The target is the head-to-tail joining protein: MPTLTPSEIAEITQRLTEARAALHALHLGQSAVEVRDSNGDSVRYTPANASRLRAYIAELEQALKNDSVATTRGRRPMVPTWG

Our starting binder is a nanobody, numbered sequentially along its chain: EVQLVESGGGLVQPGGSLTLSCAASGFSFRINNMAWYRQAPGKKRELVAGISLLGSTEYMDSVKGRFTISRDNAKNSVYLQMNSLRAEDTAVYYCARDLIFGGPESSYAHWGQGTLVTVSS

Folding the sequences together gives this model.
């Protein structure tokens, strides 16, 4: 897999955080969790698609693990993307 | 902005084949799941096939073995190879950025014009 840019790493990390929060909310008994992303798209997580959400989380984690340039522990992206 | 441009639709006989293409821009294509949806007149839009950022694929039951989704990250493009086409496949086909292969609960703000596939003798 090609090396991810700092912006791509930040985006995957944010999606992973949101997906994990959604899965946790479903495990706590919410009947549905809707997440709207920065592009205006939304997705509705329910217990019926929780296995798909777990698979998605696993793929995001794998994409980060596959990134072979992550030898330096930066806490934030090298390129500010705020605003 | 997110843009999705579908192409490759047309009129084809039952049993025929078509390849649909979708050119994407305005987002980091290679880290996104992509999907094909279709909508027949008077029916709701339905998920046809999805492909993850790692290349894993999934299909609705009625198209398994006949349709193949693929992607080319260098061209920011997703494809749908449709074989053994049937009248029931007649629809406008849309590509979409897809967070999960989640079916009808998904709601997206960004749809292209779509590409019409008509399967008729």
């Amino acid at each position: 897999m090609p090396t991810l840019t700092p912006s791509e790493i930040a985006e995957i990390t944010q999606r992973l955080t949101e997906a994990r929060a959604a899965l946790h909310a479903l495990h706590l008994g919410q009947s549905a969790v809707e997440v709207r992303d920065s592009n205006g798209d939304s997705v509705r997580y329910t217990p019926a698609n929780a296995s798909r959400l777990r698979a998605y989380i696993a793929e995001l984690e794998q994409a980060l693990k596959n990134d072979s340039v992550a030898t330096t522990r930066g806490r934030r992206p090298m390129v500010p993307t705020w605003g | 902005e997110v843009q999705l441009v579908e192409s490759g639709g047309g009129l084809v006989q039952p049993g025929g084949s078509l390849t649909l293409s979708c050119a994407a821009s305005g987002f980091s294509f290679r880290i996104n799941n992509m999907a094909w949806y279709r909508q027949a007149p008077g029916k709701k839009r339905e998920l046809v096939a999805g492909i993850s950022l790692l290349g894993s694929t999934e299909y609705m039951d009625s198209v398994k073995g006949r349709f193949t989704i693929s992607r080319d990250n260098a061209k920011n493009s997703v494809y749908l190879q449709m074989n053994s086409l049937r009248a029931e496949d007649t629809a406008v086909y849309y590509c979409a950025r897809d967070l999960i292969f989640g079916g009808p609960e998904s709601s997206y703000a960004h749809w292209g014009q779509g590409t019409l596939v008509t399967v008729s003798s």

Every structure and effect here is a computational prediction, and none has been confirmed by experiment.

We begin with I31A and S52D. The binder's Ile31, in CDR1, rests against target Glu8, Glu11 and Ile12, while its Ser52, in CDR2, hydrogen-bonds to target Glu59. The pair appears highly detrimental to predicted binding, and the starting design remains our reference. No reliable complex emerges, so we can only suppose that alanine leaves a gap, that aspartate repels Glu59, or both.

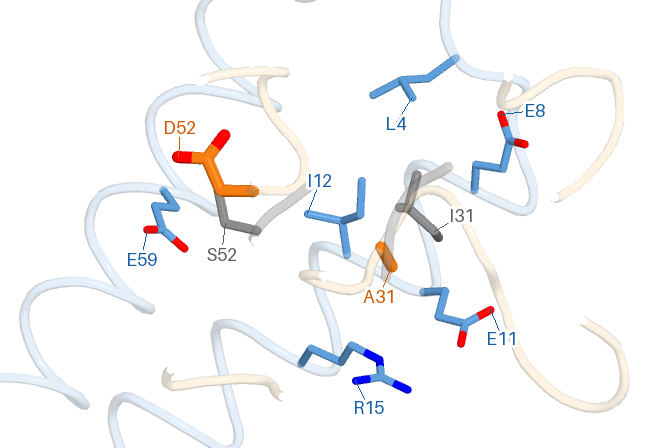
I31A and S52D near target Glu8, Glu11, Ile12 and Glu59, with old side chains gray, new ones orange and target residues blue. Throughout, dashed lines are the polar contacts of just the one model drawn; the text goes by what most predictions agree on, which may be fewer bonds.

In CDR3, take R97V and A109T. Arg97 forms salt bridges with target Asp37 and Asp41, and the backbone of Ala109 bonds to that same Asp41. These substitutions reduce modelled affinity for the target. Valine only grazes target Asn39, and threonine hardly reaches Asp41. Lost charge pairing is a plausible cause, though we cannot separate the two changes.

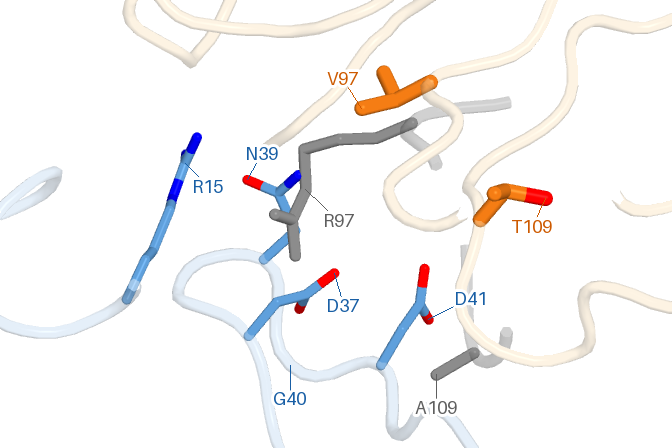
R97V and A109T beside target Asp37, Asn39 and Asp41.

Next come S56G and I100L. Ser56, in CDR2, hydrogen-bonds to target Glu59, and Ile100, in CDR3, lies against target Val43, Tyr45, Asn49 and Tyr56. This variant's predicted affinity is similar to that of the reference, which stays. Glycine makes no lasting contact, while leucine keeps Val43 and Tyr45 and trades the others for target Arg52. Either the serine's bond matters little or the changes offset each other.

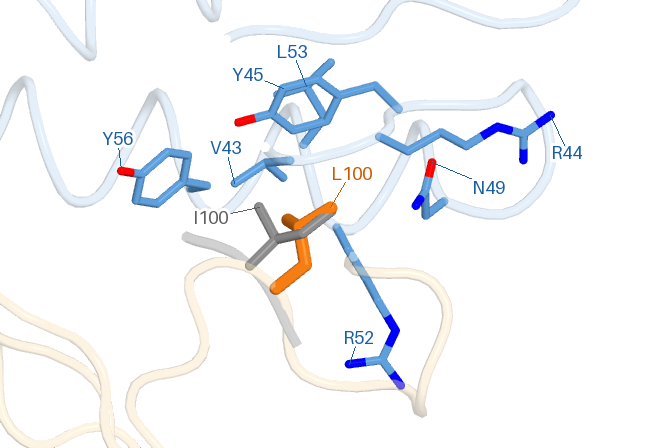
I100L among target Val43, Tyr45, Asn49, Arg52 and Tyr56.

Now pair I100L with L54I, at a CDR2 leucine that sits on the target's helical Glu59, Gln62 and Ala63. The combination appears beneficial to computed binding and becomes the reference. Ile54 keeps the same partners, and Leu100 touches target Val43, Tyr45, Arg52 and Tyr56, adding a backbone hydrogen bond to Arg52. The binder's Asn33 takes over from Ser52 in bonding to Glu59, and its Leu53 reaches Ala63. Moving a side chain's branch point may help the loops settle, but this variant alone credits neither substitution.

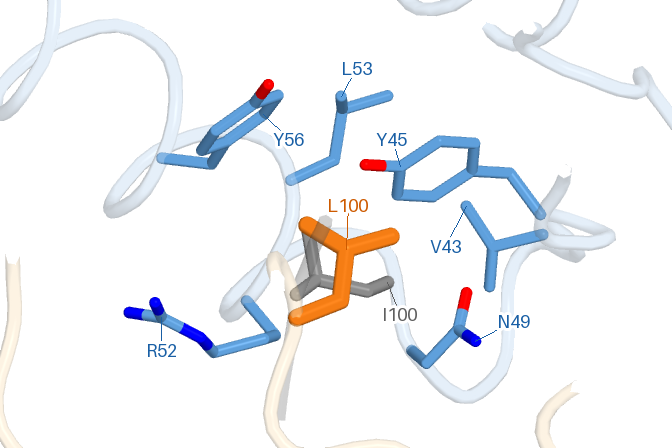
I100L with target Val43, Tyr45, Arg52 and Tyr56.

What about I54R with R97H? Ile54 covers target Glu59, Gln62 and Ala63, and Arg97 pairs with target Asp37 and Asp41. The substitutions reduce predicted affinity. Arg54 gains a salt bridge to Glu59, but the binder's Asn33 and Leu53 lose their hold on that glutamate. His97 hydrogen-bonds to target Asn39 and Asp41, which may be a poor exchange for arginine's charge pairing.

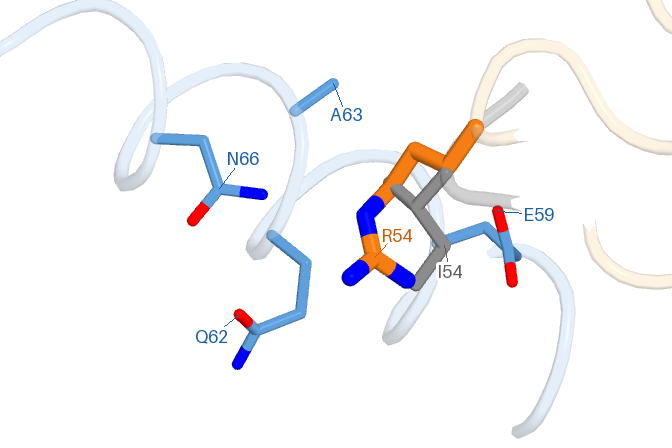
I54R beside target Glu59, Gln62 and Ala63.

Back in CDR1, we have R30L and N32L. Arg30 forms a salt bridge with target Glu8, leans on Leu4 and bonds to the backbone of Pro2 and Thr3; the binder's Asn32 hydrogen-bonds to target Arg15. Computed affinity is far lower than for the reference. The binder cannot be placed with confidence, but leucine's side chain could supply none of those polar bonds, which probably matters.

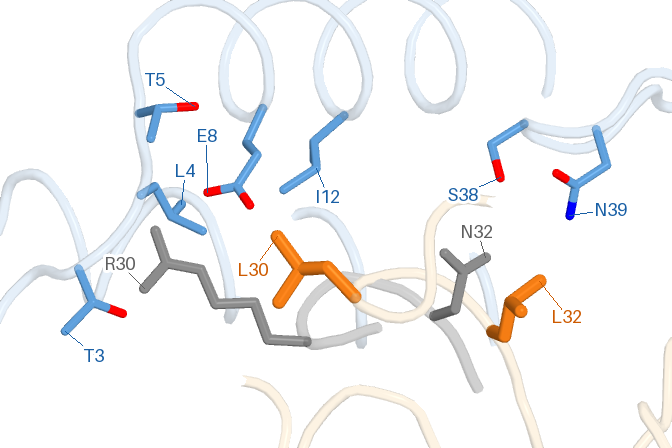
R30L and N32L near target Thr3, Leu4, Glu8 and Asn39.

Consider R97Y and S107L, both in CDR3. Arg97 holds target Asp37 and Asp41, whereas Ser107 only brushes target Ser42 and Val43. The pair appears detrimental to modelled binding. Tyrosine hydrogen-bonds to target Asn39, and leucine finds no stable partner. Again a variant without the positive charge at 97 fares worse, suggesting that this acidic patch prefers it.

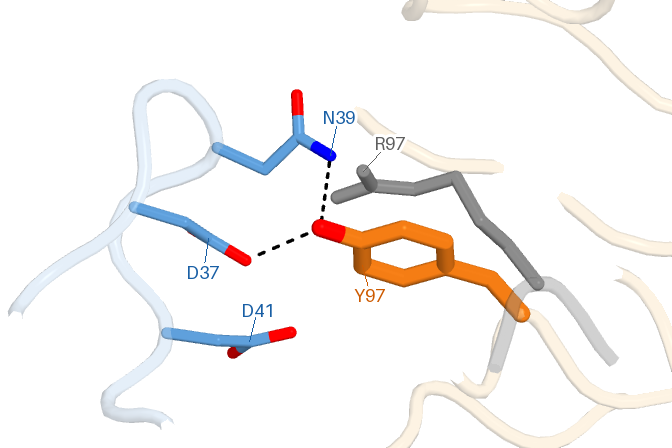
R97Y facing target Asp37, Asn39 and Asp41.

The next variant combines I31H and I54L. Ile31 nestles against target Glu8, Glu11 and Ile12, and Ile54 against target Glu59, Gln62 and Ala63. These substitutions sharply reduce predicted affinity, leaving no trustworthy pose to inspect. Since the starting design docks with Leu54, suspicion falls on histidine, whose polar ring may fit poorly where isoleucine sits.

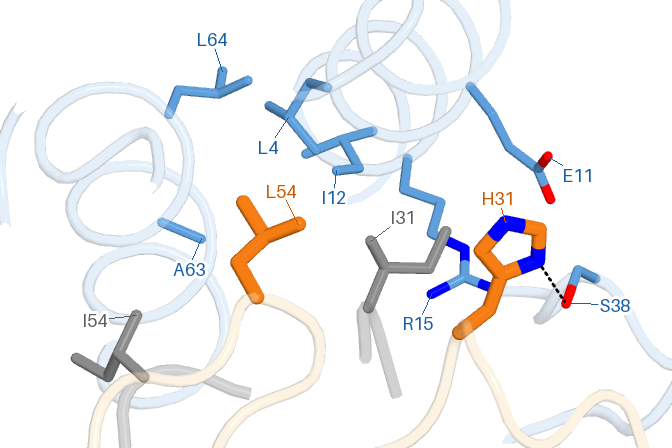
I31H and I54L with target Glu11, Ile12, Arg15 and Ala63.

S107H changes only the serine that skims target Ser42 and Val43. Expected affinity is similar to the reference's, and the substitution is not kept. His107 makes a backbone-to-backbone hydrogen bond with Ser42, while target Asp41 swaps a bond to the binder's His110 for one to its Ala109. This rearrangement along the target strand seems to bring little net gain.

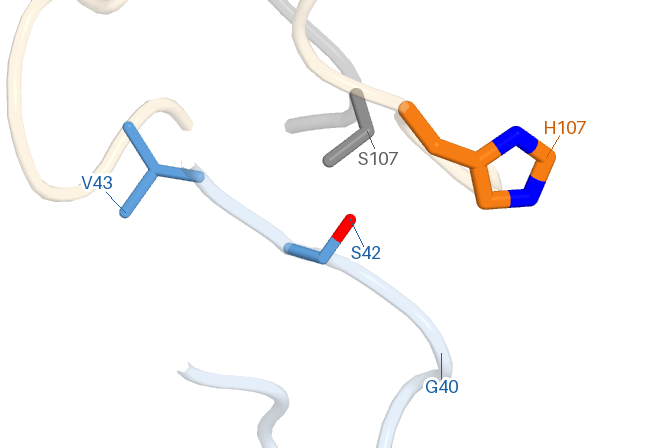
S107H alongside target Gly40, Ser42 and Val43.

Now L99R, at a CDR3 leucine that rests on target Tyr56. It appears beneficial to predicted binding and joins the reference. Arginine keeps that contact, forms a salt bridge with target Asp37, reaches Val43 and hydrogen-bonds to Tyr45 and Tyr56, while its backbone bonds to target Arg52. Its long stem can pack much as leucine does, and its charged tip apparently gains enough to outweigh sitting near the target's Arg15.

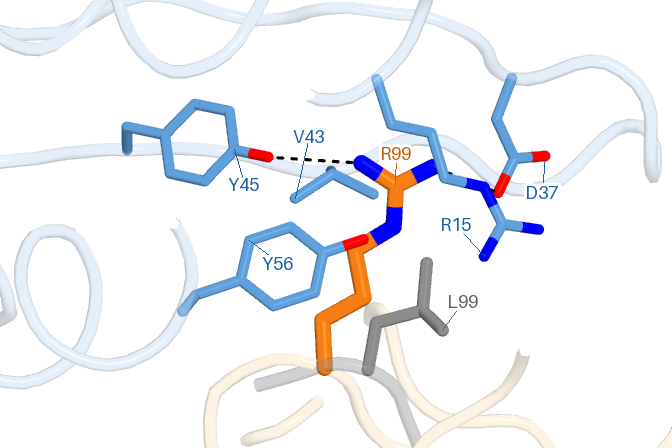
L99R among target Arg15, Asp37, Val43, Tyr45 and Tyr56.

Further along CDR3 are P104G and S107T, where neither old residue now contacts the target consistently. The substitutions enhance modelled affinity, and both are carried forward. Thr107 pairs backbone to backbone with target Ser42, Gly104 lightly touches target Asn49, and the backbone of the binder's Gly103 bonds to that asparagine. Glycine may free the loop while threonine favors an extended strand, but their shares are unknown.

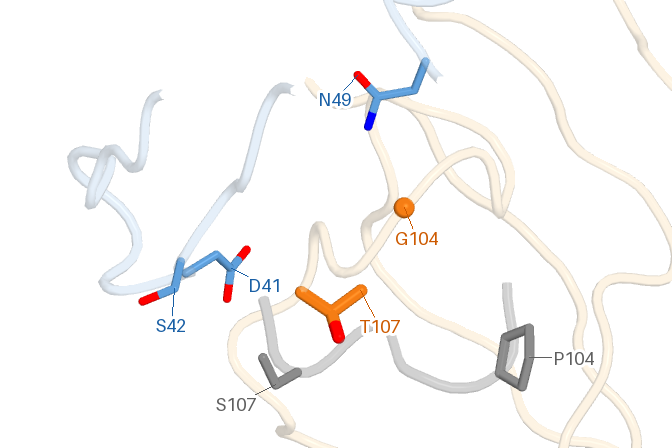
P104G and S107T near target Asp41, Ser42 and Asn49, with the old binder laid onto the new pose.

With I54L alone, we restore leucine where isoleucine meets target Glu59, Gln62 and Ala63. Predicted affinity is lower than for the reference. Leucine touches the same residues, but its neighbors change partners: the binder's Ser52 and Ser56 bond to Glu59 in place of Asn33, and its Leu53 loses Glu59 and Ala63. This isolates a contribution from isoleucine, which probably works by positioning the residues around it.

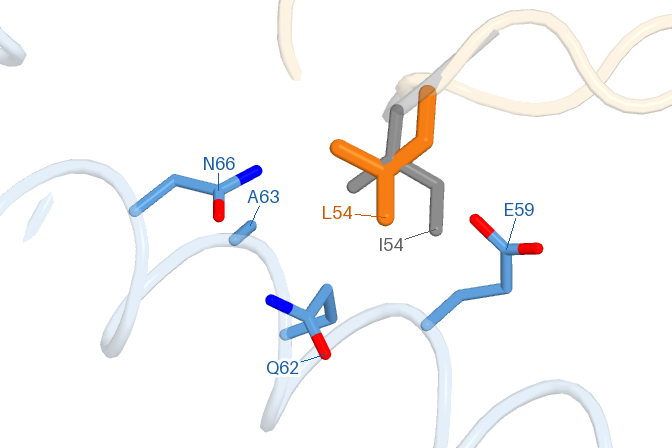
I54L against target Glu59, Gln62 and Ala63.

Take S52R and Y108D. Ser52 lies against target Glu59, and Tyr108, in CDR3, makes glancing contact with target Arg36, Gly40, Asp41 and Ser42. The pair appears strongly detrimental to computed binding. The new arginine pairs with Glu59 but approaches the target's own Arg52, and the binder's Leu53 lets go of target Leu60 and Ala63. Asp108 sits against Ser42 and the acidic Asp41, so either site could suffer from like charges.

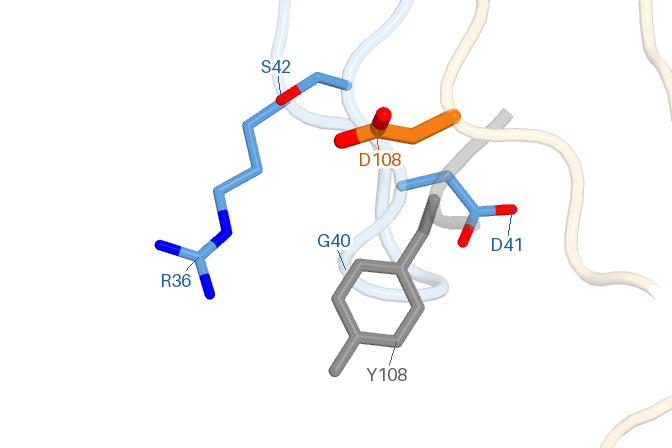
Y108D beside target Arg36, Gly40, Asp41 and Ser42.

L53V and I54K change adjacent CDR2 residues. Leu53 spans target Ile12, Glu59, Leu60 and Ala63, and Ile54 lies on target Glu59, Gln62 and Ala63. These substitutions greatly reduce predicted affinity. Valine merely grazes target Met1, and lysine scarcely meets Glu59. The likely cost is the lost hydrophobic packing on the helices, which an opposite charge near Glu59 does not repay.

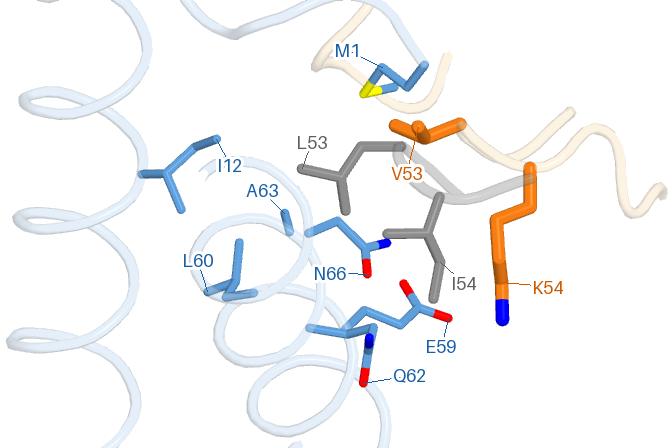
L53V and I54K with target Met1, Ile12, Glu59, Leu60 and Ala63.

Next are S52T and L100I. Ser52 touches target Glu59, and Leu100 touches target Val43, Tyr45 and Arg52. This variant's modelled affinity is lower than the reference's. Threonine keeps Glu59 and isoleucine even adds target Asn49 and Tyr56, so their own contacts do not explain the result. Losses nearby may, since the binder's Leu53 leaves target Leu60, and its Arg99 and Phe101 lose contacts with target Arg52.

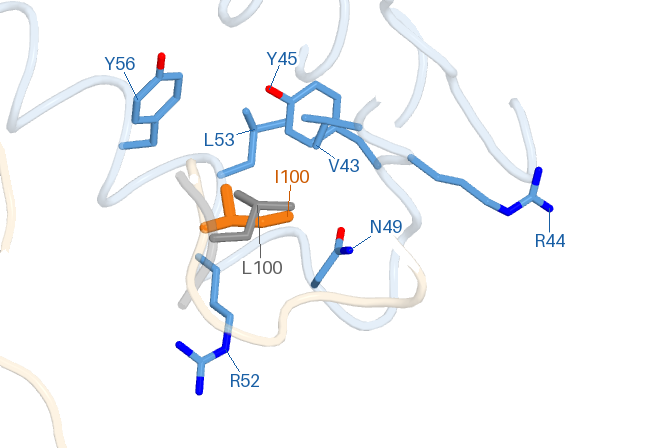
L100I among target Val43, Tyr45, Asn49, Arg52 and Tyr56.

R99L replaces the arginine that pairs with target Asp37, bonds to Tyr45 and lies across Val43 and Tyr56. It appears detrimental to predicted binding. Leucine retains only the packing against Val43 and Tyr56, which supports the idea that arginine's polar interactions give it the advantage.

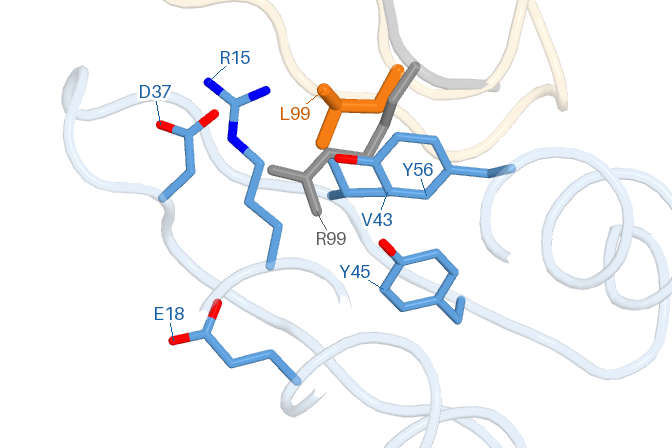
R99L near target Asp37, Val43, Tyr45 and Tyr56.

In CDR1, F27T replaces a phenylalanine that just reaches target Asn39. The substitution is neutral with respect to computed affinity, and the reference stands. Threonine has no persistent target contact, so the ring seems to contribute little to the interface.

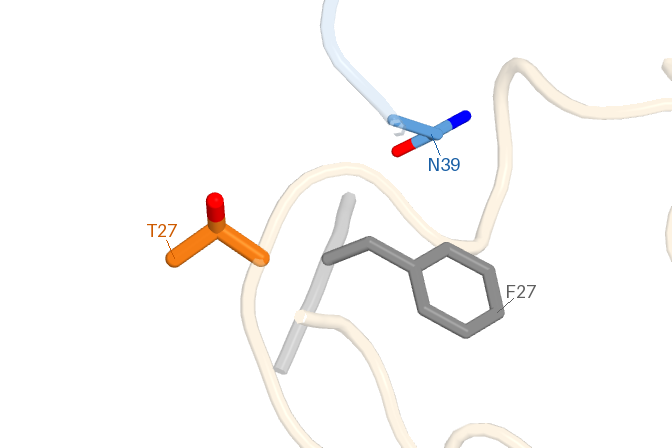
F27T near target Asn39.

Now consider L53E with F101Y. Leu53 fits against target Ile12, Glu59, Leu60 and Ala63, and Phe101, in CDR3, leans on target Arg52. Predicted affinity is far lower than for the reference. Glutamate keeps only Ala63, whereas tyrosine preserves the Arg52 contact and adds a hydrogen bond to Glu59. The likelier cause is placing an acid on a hydrophobic patch beside another acid, although that change is not isolated.

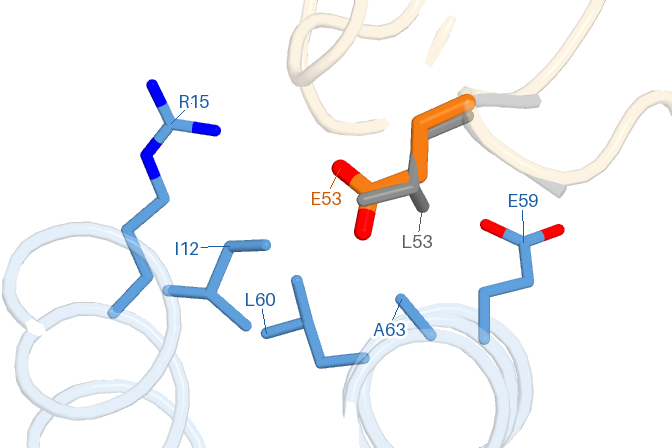
L53E facing target Ile12, Glu59, Leu60 and Ala63.

S52R by itself replaces the small serine next to target Glu59. It appears highly detrimental to modelled binding, even without Y108D. Arginine forms a salt bridge with Glu59, but the binder's Leu53 loses target Leu60 and Ala63, and its Ile54 also loses Ala63. The bulky side chain probably pries CDR2 away from the helix.

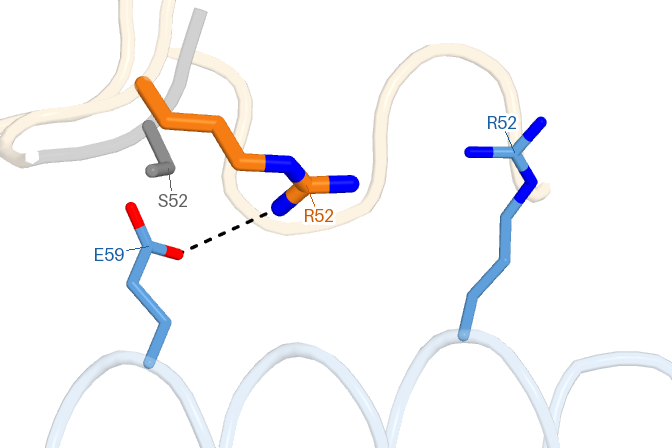
S52R beside target Arg52 and Glu59.

The best design overall carries L54I, L99R, I100L, P104G and S107T. Its complex is confidently modelled, and it is predicted to bind far better than the starting nanobody.

Here is its sequence: EVQLVESGGGLVQPGGSLTLSCAASGFSFRINNMAWYRQAPGKKRELVAGISLIGSTEYMDSVKGRFTISRDNAKNSVYLQMNSLRAEDTAVYYCARDRLFGGGESTYAHWGQGTLVTVSS

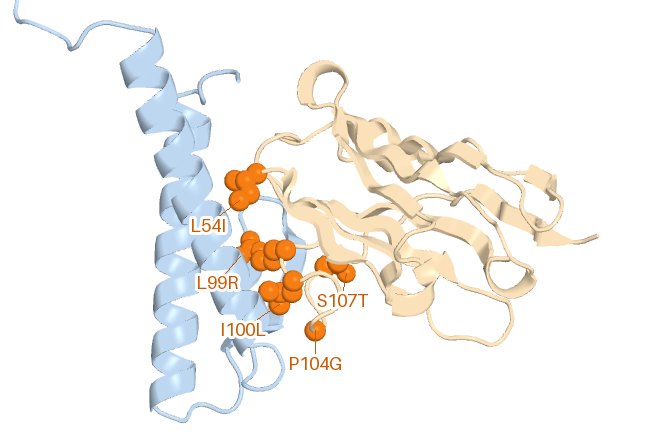
The whole final complex, with the target pale blue, the binder pale orange and the side chains that differ from the start as orange spheres.

So what does this target want from a binder? On its helices, the predictions favor well-fitted hydrophobic side chains: the binder's Ile31 and Leu53 around target Ile12, and isoleucine over leucine at binder position 54. They favor keeping a small serine at 52, where every variant with a replacement fares worse, and retaining the polar pair Arg30 and Asn32 opposite target Glu8 and Arg15.

Along the target's strands, they favor arginines at binder positions 97 and 99 to meet target Asp41 and Asp37, an aliphatic residue at 100 against target Val43 and Tyr45, and the binder's Gly104 and Thr107 together in a loop that bonds through its backbone. They argue against stripping the polar contacts from CDR1, shrinking Ile31 or making it polar, and putting charges at binder positions 52 to 54, where even a new salt bridge comes with lost packing and weaker predicted binding.